User: My target is a response regulator receiver domain-containing protein from Aquisalimonas, and my binder is a nanobody. Where do they meet?

Target: MASDRIEPVSIVVVDDAKFTLEMLRRVLETTGYTDIRIARSAAEALAMLGERQADILLADWLMPEMDGLGLTREVRAQDAGSGHRTSIILLSGKEEAGALTEAYASGVDHFVTKSPDSEALLEAVRVAVDRIGGSPK

Starting nanobody: QVQLVESGGGLVQAGGSLRLSCAASGSTSGIDGMGWYRQAPGKERELVAAIIKTWGLTYYADSVKGRFTISRDNAKNTVYLQMNSLKPEDTAVYYCAADVKGTGVMYWGQGTQVTVSS

Structure prediction before any mutation:
């Protein structure tokens, strides 16, 4: 029995840099994802998720006011109230590598190190999409 | 608080080349993404090419792949667009753009005209 999903995968991308958000949206669109919302802050992302849940949150780690770890904790709190689990992919530079234990403790599902090759990003998204289906093994 | 100044536009015959430059000045330390948009008369502004420092990522629109090359001199906070094999369809105003992490602000240059005659 195949897991059938009739709605497109919903992705929220959050980064405080508008140009970076446009680039990431285009990478995802070129791959075939069609339900992409962009947020310029953790607060904006939380508001979007509160209005309509997402399957995947792609979040930059370093952001002003509330960073990606803070956002993760807030999303986990929202999810606990609804029974939904957002798949959270944190986008990091190499300088954040020393904090991975804290990030997993906060509820992050995957890390992607920023690199010129988008394959790692797209693979993390693909893995997250596979988990949404809940297909029997 | 970032100023972007484009240069290098002009008139060129089809098949020719131009090199655009965009120099950033002011509060430039947080600039991460820089790139080029273009807008032809009656069309929406479209992203042509971009480079993002923290990702090391470059992007090209399908219409310019293989003909245009973006590069960046981080020490000078300058981005370049080498445009080869130009076509009349490349005629547009080209705008430099940059974003600064931590501000949520995207900065734009005044634009430089590129005209490709057949």
């Amino acid at each position: 029995m195949a897991s059938d999903r009739i709605e497109p995968v919903s992705i929220v991308v959050v980064d405080d840099a508008k140009f970076t958000l446009e680039m990431l949206r285009r990478v995802l669109e070129t791959t075939g994802y069609t339900d992409i919302r962009i947020a310029r802050s953790a607060a904006e992302a939380l508001a979007m998720l509160g209005e309509r849940q997402a399957d995947i949150l792609l979040a930059d780690w370093l952001m002003p006011e509330m960073d990606g770890l803070g956002l993760t904790r807030e999303v986990r709190a929202q999810d606990a109230g609804s029974g939904h689990r957002t798949s959270i992919i944190l986008l990091s530079g190499k300088e954040e590598a020393g904090a991975l234990t804290e990030a997993y403790a906060s509820g992050v599902d995957h890390f992607v190190t920023k690199s010129p090759d988008s394959e790692a990003l797209l693979e993390a998204v693909r893995v997250a999409v596979d988990r949404i289906g809940g297909s029997p093994k | 608080q970032v100023q972007l100044v484009e240069s290098g536009g002009g008139l060129v015959q089809a098949g020719g080349s131009l090199r655009l430059s965009c120099a950033a000045s002011g509060s430039t330390s947080g600039i991460d993404g820089m790139g080029w948009y273009r807008q032809a008369p009656g069309k929406e502004r479209e992203l042509v090419a971009a480079i993002i420092k923290t990702w090391g990522l470059t992007y090209y629109a399908d219409s310019v792949k293989g003909r245009f090359t973006i590069s960046r001199d981080n020490a000078k906070n300058t981005v370049y667009l080498q445009m080869n094999s130009l076509k009349p369809e490349d005629t547009a105003v080209y705008y430099c753009a940059a974003d600064v992490k931590g501000t949520g602000v995207m900065y734009w240059g005044q634009g430089t005209q590129v005209t490709v005659s057949s």

Model: The target's site spans a helix bearing F19, M23 and R26, an acidic cluster of D15, D16 and D60, and loops around L62 and P116. Numbering is sequential along each chain, not by an antibody scheme. All structures and outcomes here are computed rather than measured.

User: Does changing the binder's G to F at position 56 and T to R at position 103 improve binding?

Model: No, a large regression is predicted. Originally, G56 grazes target P116 and T103 grazes target D16. The variant cannot be placed reliably, so contacts offer no explanation.

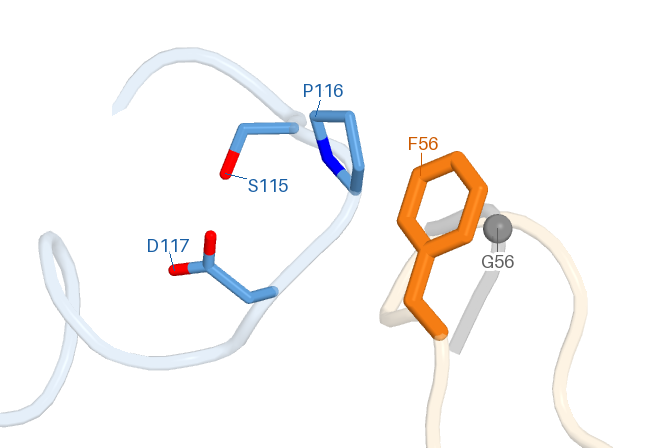
G to F at position 56 near target S115, P116 and D117, with the old side chain gray, the new orange and target residues blue. Only one of the repeated predictions is pictured each time, with dashes for its possible hydrogen bonds; a bond that most other predictions lack is treated as absent in the text.

User: Imagine G to H at position 33 and Y to I at position 59. How does affinity compare?

Model: Predicted affinity is far lower. G33 lies at the edge of target F19, while Y59 rests against target M23 and R26. No dependable complex emerges; crowding or the lost ring could be responsible.

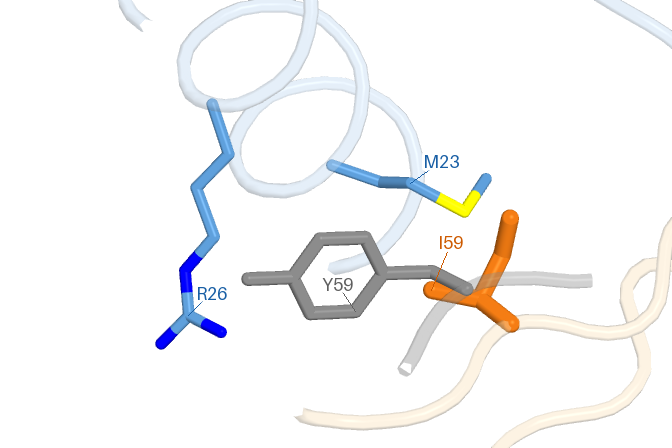
Y to I at position 59, beside target M23 and R26.

User: Tag T to M at position 58 plus D to Y at position 99: better, worse or tie?

Model: Worse, by prediction. Y99 still lies against target A17 and F19 but loses aspartate's hydrogen bond to the F19 backbone, a plausible cost. M58 also gives up a faint contact with target M23.

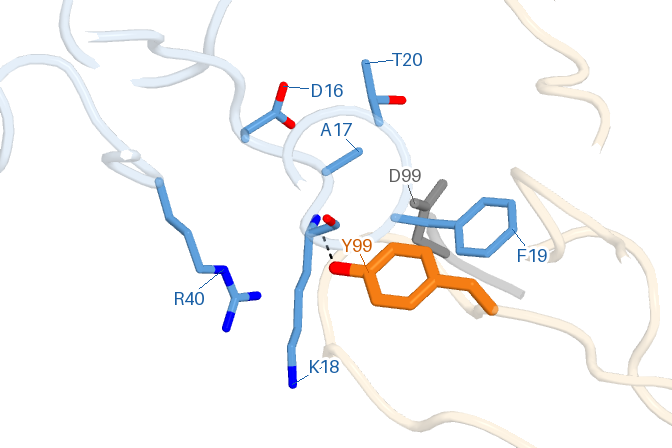
D to Y at position 99, near target A17, K18 and F19.

User: Would M to F at position 34 and A to W at position 97 hurt the grip?

Model: Yes, modelled binding weakens greatly. Both original residues only brush target F19. Larger rings may not fit, though the variant's placement is too uncertain to tell.

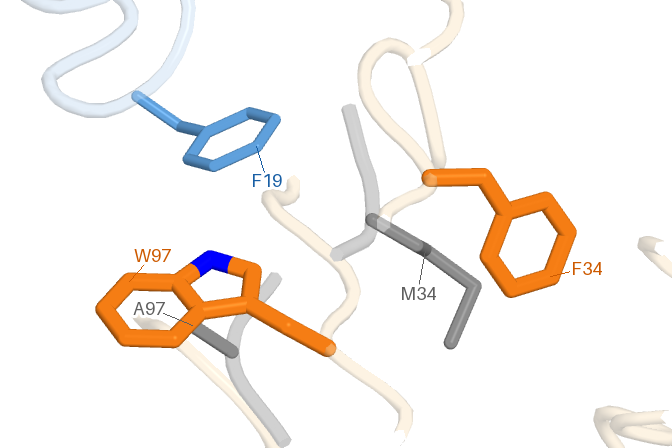
M to F at position 34 and A to W at position 97, with target F19.

User: Is T to R at position 54 with D to F at position 99 an improvement?

Model: No, a large computed regression, with no trustworthy arrangement. T54 only skims target K114. Phenylalanine's side chain cannot replace D99's hydrogen bond to the target backbone, which may contribute.

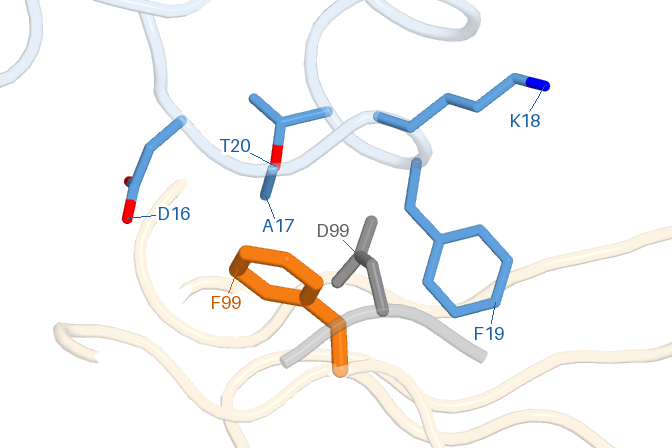
D to F at position 99, near target A17, K18 and F19.

User: How does affinity compare with G to T at position 56 and K to M at position 101?

Model: It is predicted to be lower. K101 forms salt bridges with target D15, D16 and D60 and hydrogen bonds to the target's L62 backbone; neutral methionine holds no lasting contact. That loss seems to outweigh T56 settling against target P116 and binder T103 gaining a backbone hydrogen bond to D16.

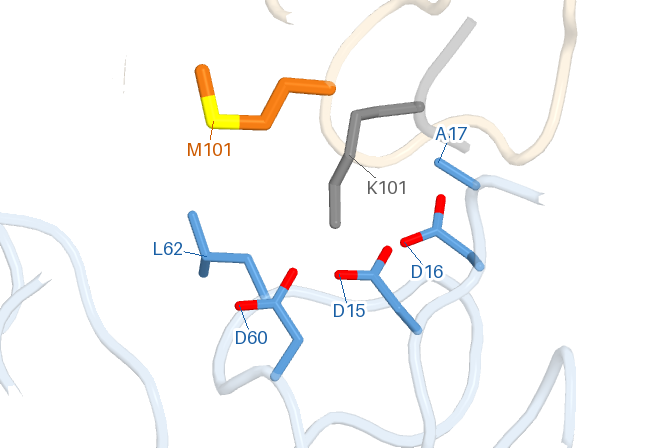
K to M at position 101, by target D15, D16, D60 and L62.

User: Better, worse or tie for G to R at position 56 with G to L at position 102?

Model: Better in the prediction, and this becomes the incumbent, the design later changes build on. R56 leans on target P116 and hydrogen bonds to the target's K114 backbone. L102 keeps glycine's backbone hydrogen bond to target D16 and adds hydrophobic packing against target L62 and M63. Either change, or both, could supply the gain.

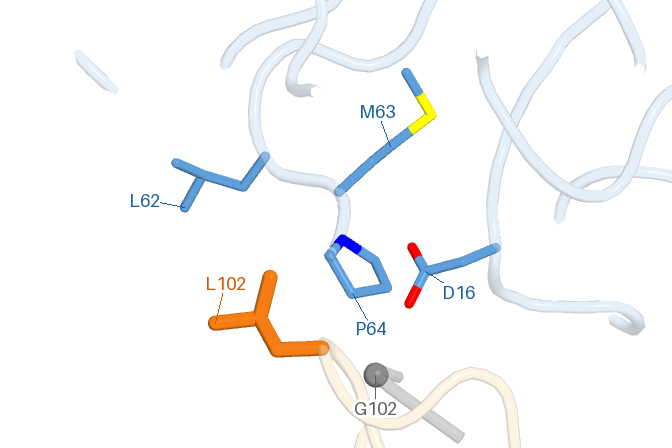
G to L at position 102, beside target D16, L62, M63 and P64.

User: Would L to F at position 102 and T to L at position 103 loosen the grip?

Model: Yes, predicted binding is much weaker. F102 retains target D16 and L62 but loses M63, position 103 still hardly reaches D16, and binder Y59 slips off target M23. A rigid ring may suit this loop less well than leucine.

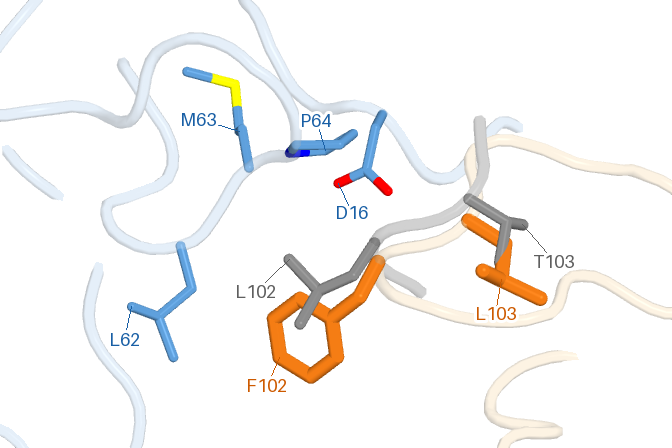
L to F at position 102 and T to L at position 103, near target D16, L62 and M63.

User: Does K to D at position 101 with L to D at position 102 improve binding?

Model: No, a large regression is expected. D101 trades salt bridges for a like charge near target D16, and D102 loses leucine's packing and backbone hydrogen bond. Binder T54 gains contact with target K114, but the acidic cluster probably repels the new carboxylates.

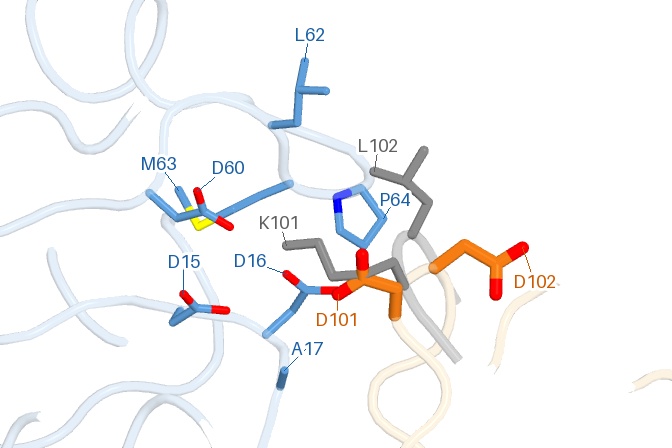
K to D at position 101 and L to D at position 102, by target D15, D16, D60 and L62.

User: Imagine the incumbent with D to E at position 99 and L to G at position 102. What happens to affinity?

Model: Computed affinity falls sharply, and no convincing complex forms. Glycine removes the side chain covering target L62 and M63. Longer glutamate may also misalign the hydrogen bonds D99 now makes to the target's K18 and F19 backbone.

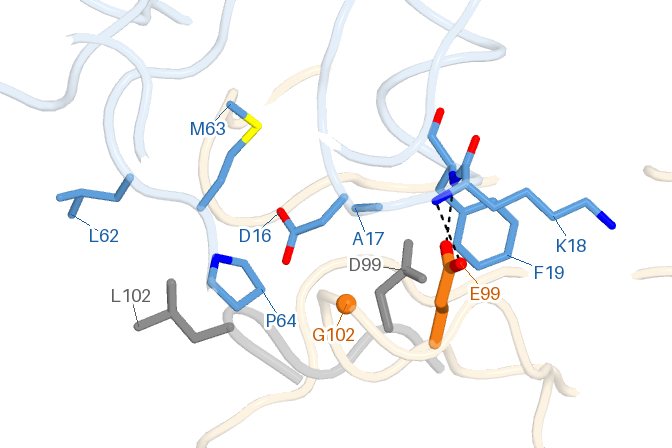
D to E at position 99 and L to G at position 102, with target K18, F19, L62 and M63.

User: Which tag fits L to R at position 57?

Model: Better, as modelled, and the change is carried forward. Arginine preserves leucine's packing against target M23 and P116 and adds a hydrogen bond to target S118. Its long stem and polar tip apparently suit this spot, although binder A97 loses packing against target F19.

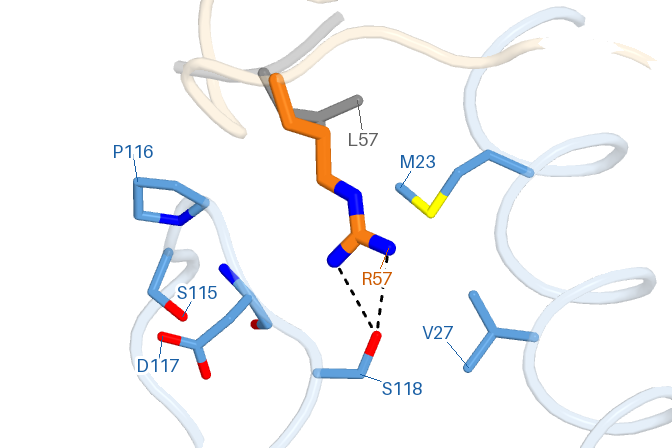
L to R at position 57, among target M23, P116 and S118.

User: Would R to N at position 56 and L to R at position 102 hurt binding?

Model: Yes, it is predicted to weaken. N56 loses the hydrogen bond to target K114, while R102 loses the bond to target D16 and the packing against L62 and M63. Neighboring binder K101 sheds contacts too. Positive charge at 102 seems no substitute for hydrophobic fit.

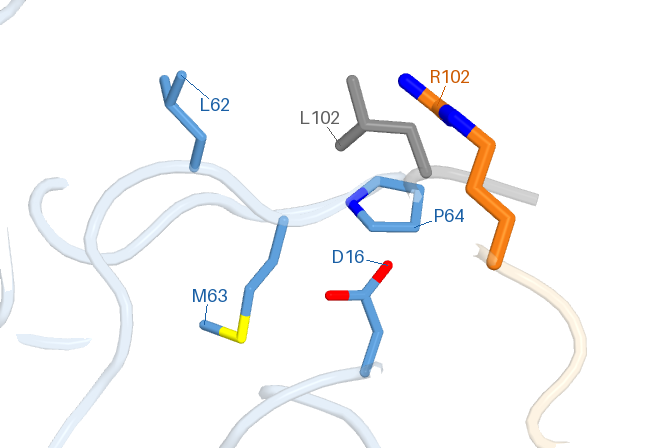
L to R at position 102, beside target D16, L62 and M63.

User: Is I to R at position 52 with R to Q at position 57 an improvement?

Model: No, this round predicts a large regression and leaves the binding mode unresolved. I52 sits against target F19 and M23, where a charge is probably unwelcome, and shorter glutamine may miss target S118.

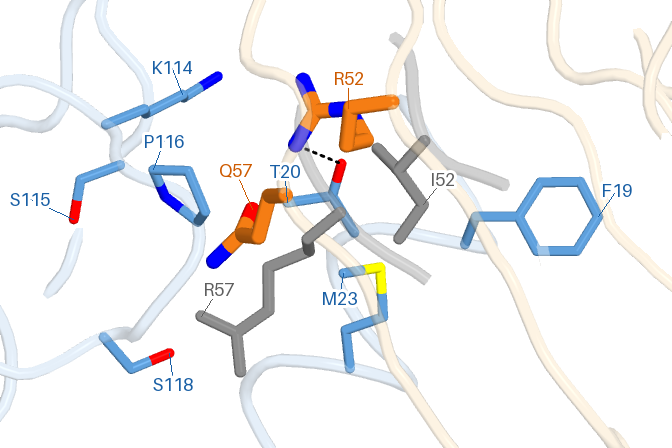
I to R at position 52 and R to Q at position 57, near target F19, M23 and S118.

User: Suppose we take R to K at position 56 and D to K at position 99. How does affinity compare?

Model: Expected affinity is far lower. K99 gains a salt bridge to target D16 but forfeits the hydrogen bonds to the K18 and F19 backbone. K56 loses its bond to target K114 and nears the target's like-charged K94, while binder L102 loses hold of D16 and M63. The new bridge apparently cannot compensate.

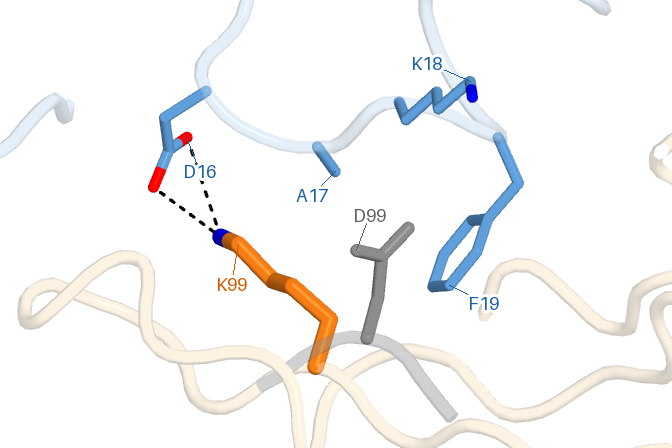
D to K at position 99, by target D16, K18 and F19.

User: Better, worse or tie for I to V at position 52?

Model: A predicted tie, so the incumbent stays. Smaller valine keeps target F19 but loses M23. Binder Y59 gains packing against target F19 and E22 and a hydrogen bond to the F19 backbone, perhaps offsetting that.

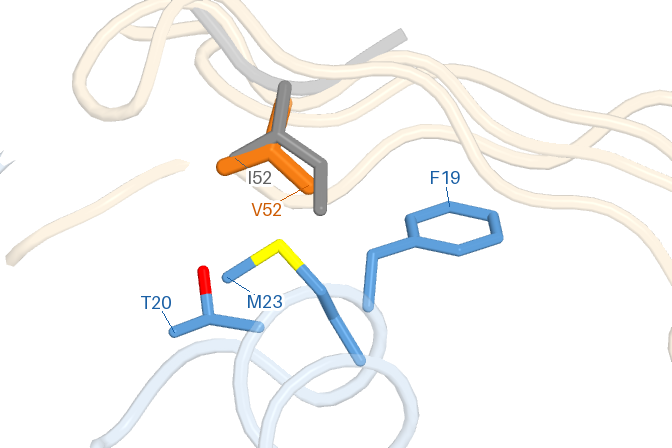
I to V at position 52, beside target F19, T20 and M23.

User: Would A to Y at position 97 and A to W at position 98 hurt the grip?

Model: No, modelled binding holds roughly steady, and neither change is kept. Both alanines only graze target F19. Y97 now covers target K18 and F19, while W98 finds no stable target partner. Binder Y37 and W108 gain K18, but binder M106 loses K18 and F19, suggesting an even trade.

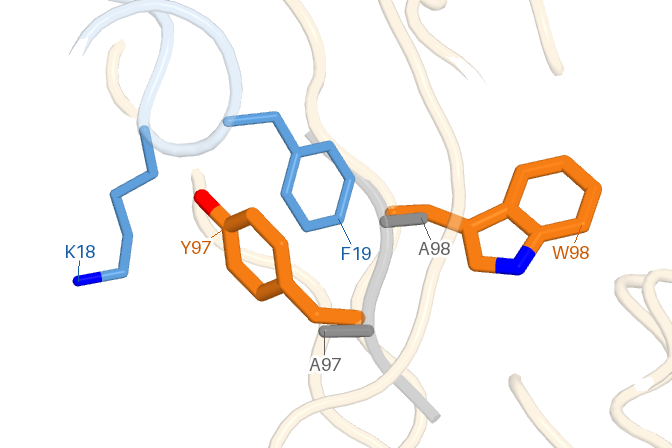
A to Y at position 97 and A to W at position 98, with target K18 and F19.

User: Does T to A at position 54 with Y to F at position 59 improve binding?

Model: Yes, an improvement is predicted, and both are kept. Position 54 still skims target K114, and F59 rests against target M23 and R26 as tyrosine does. Binder A97 regains packing against target F19. Each change removes a hydroxyl, possibly making water easier to shed, but the contacts explain little.

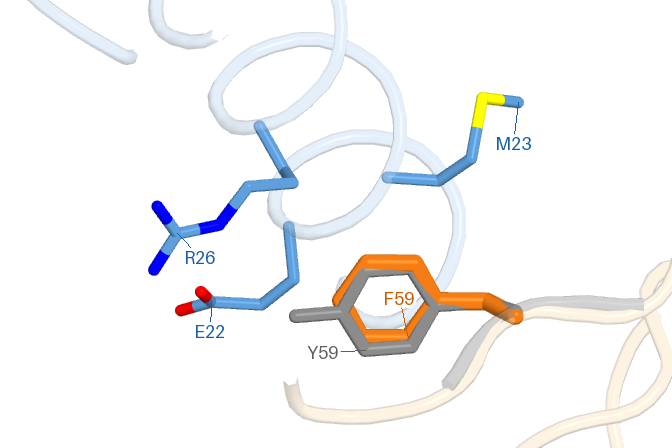
Y to F at position 59, near target E22, M23 and R26.

User: Imagine D to N at position 32 and R to G at position 57. How does affinity compare?

Model: Predicted affinity is much lower. Position 32 stays on the fringe of target A17 and T20, whereas G57 abandons target M23, P116 and S118, the likelier cause. Binder D99 also loses packing against target K18.

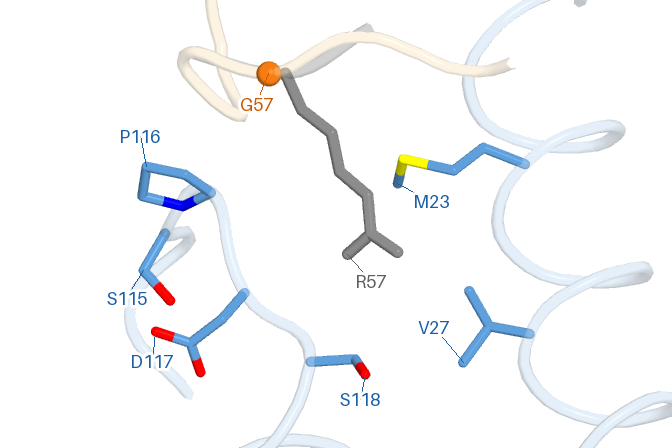
R to G at position 57, among target M23, P116 and S118.

User: Which design comes out best overall?

Model: The incumbent, predicted to be far better than the start, carries T to A at position 54, G to R at position 56, L to R at position 57, Y to F at position 59 and G to L at position 102.

Its sequence: QVQLVESGGGLVQAGGSLRLSCAASGSTSGIDGMGWYRQAPGKERELVAAIIKAWRRTFYADSVKGRFTISRDNAKNTVYLQMNSLKPEDTAVYYCAADVKLTGVMYWGQGTQVTVSS

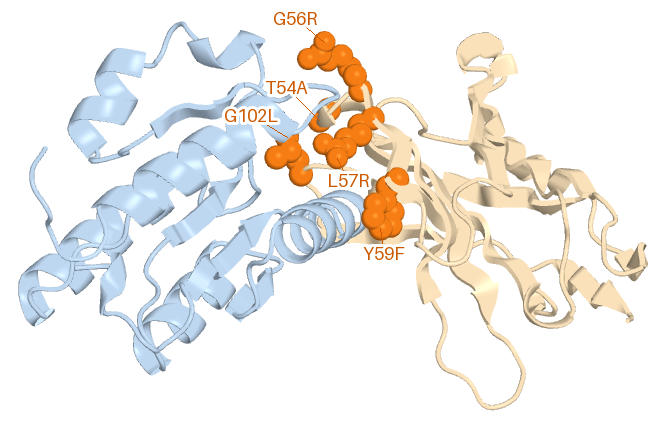
The final complex, target pale blue and binder pale orange, with side chains that differ from the start as orange spheres.

User: What does this target want from a binder?

Model: In CDR3, the predictions favor aspartate at 99 to bond with the target's K18 and F19 backbone, lysine at 101 for its acidic cluster, and leucine at 102 against its L62, M63 and P64.

In CDR2, they favor arginines at 56 and 57 along the target's K114 to S118 stretch, isoleucine or valine at 52, and phenylalanine at 59 paired with alanine at 54. Binder Y37, L47 and A50 surround target F19, and W55 lies against target T20, M23, L24, L91 and K114, though no round tests them.

The predictions disfavor acids at 101 and 102, replacing D99, and shortening R57. Those warnings come from paired changes; only arginine at 57 shows a gain in isolation.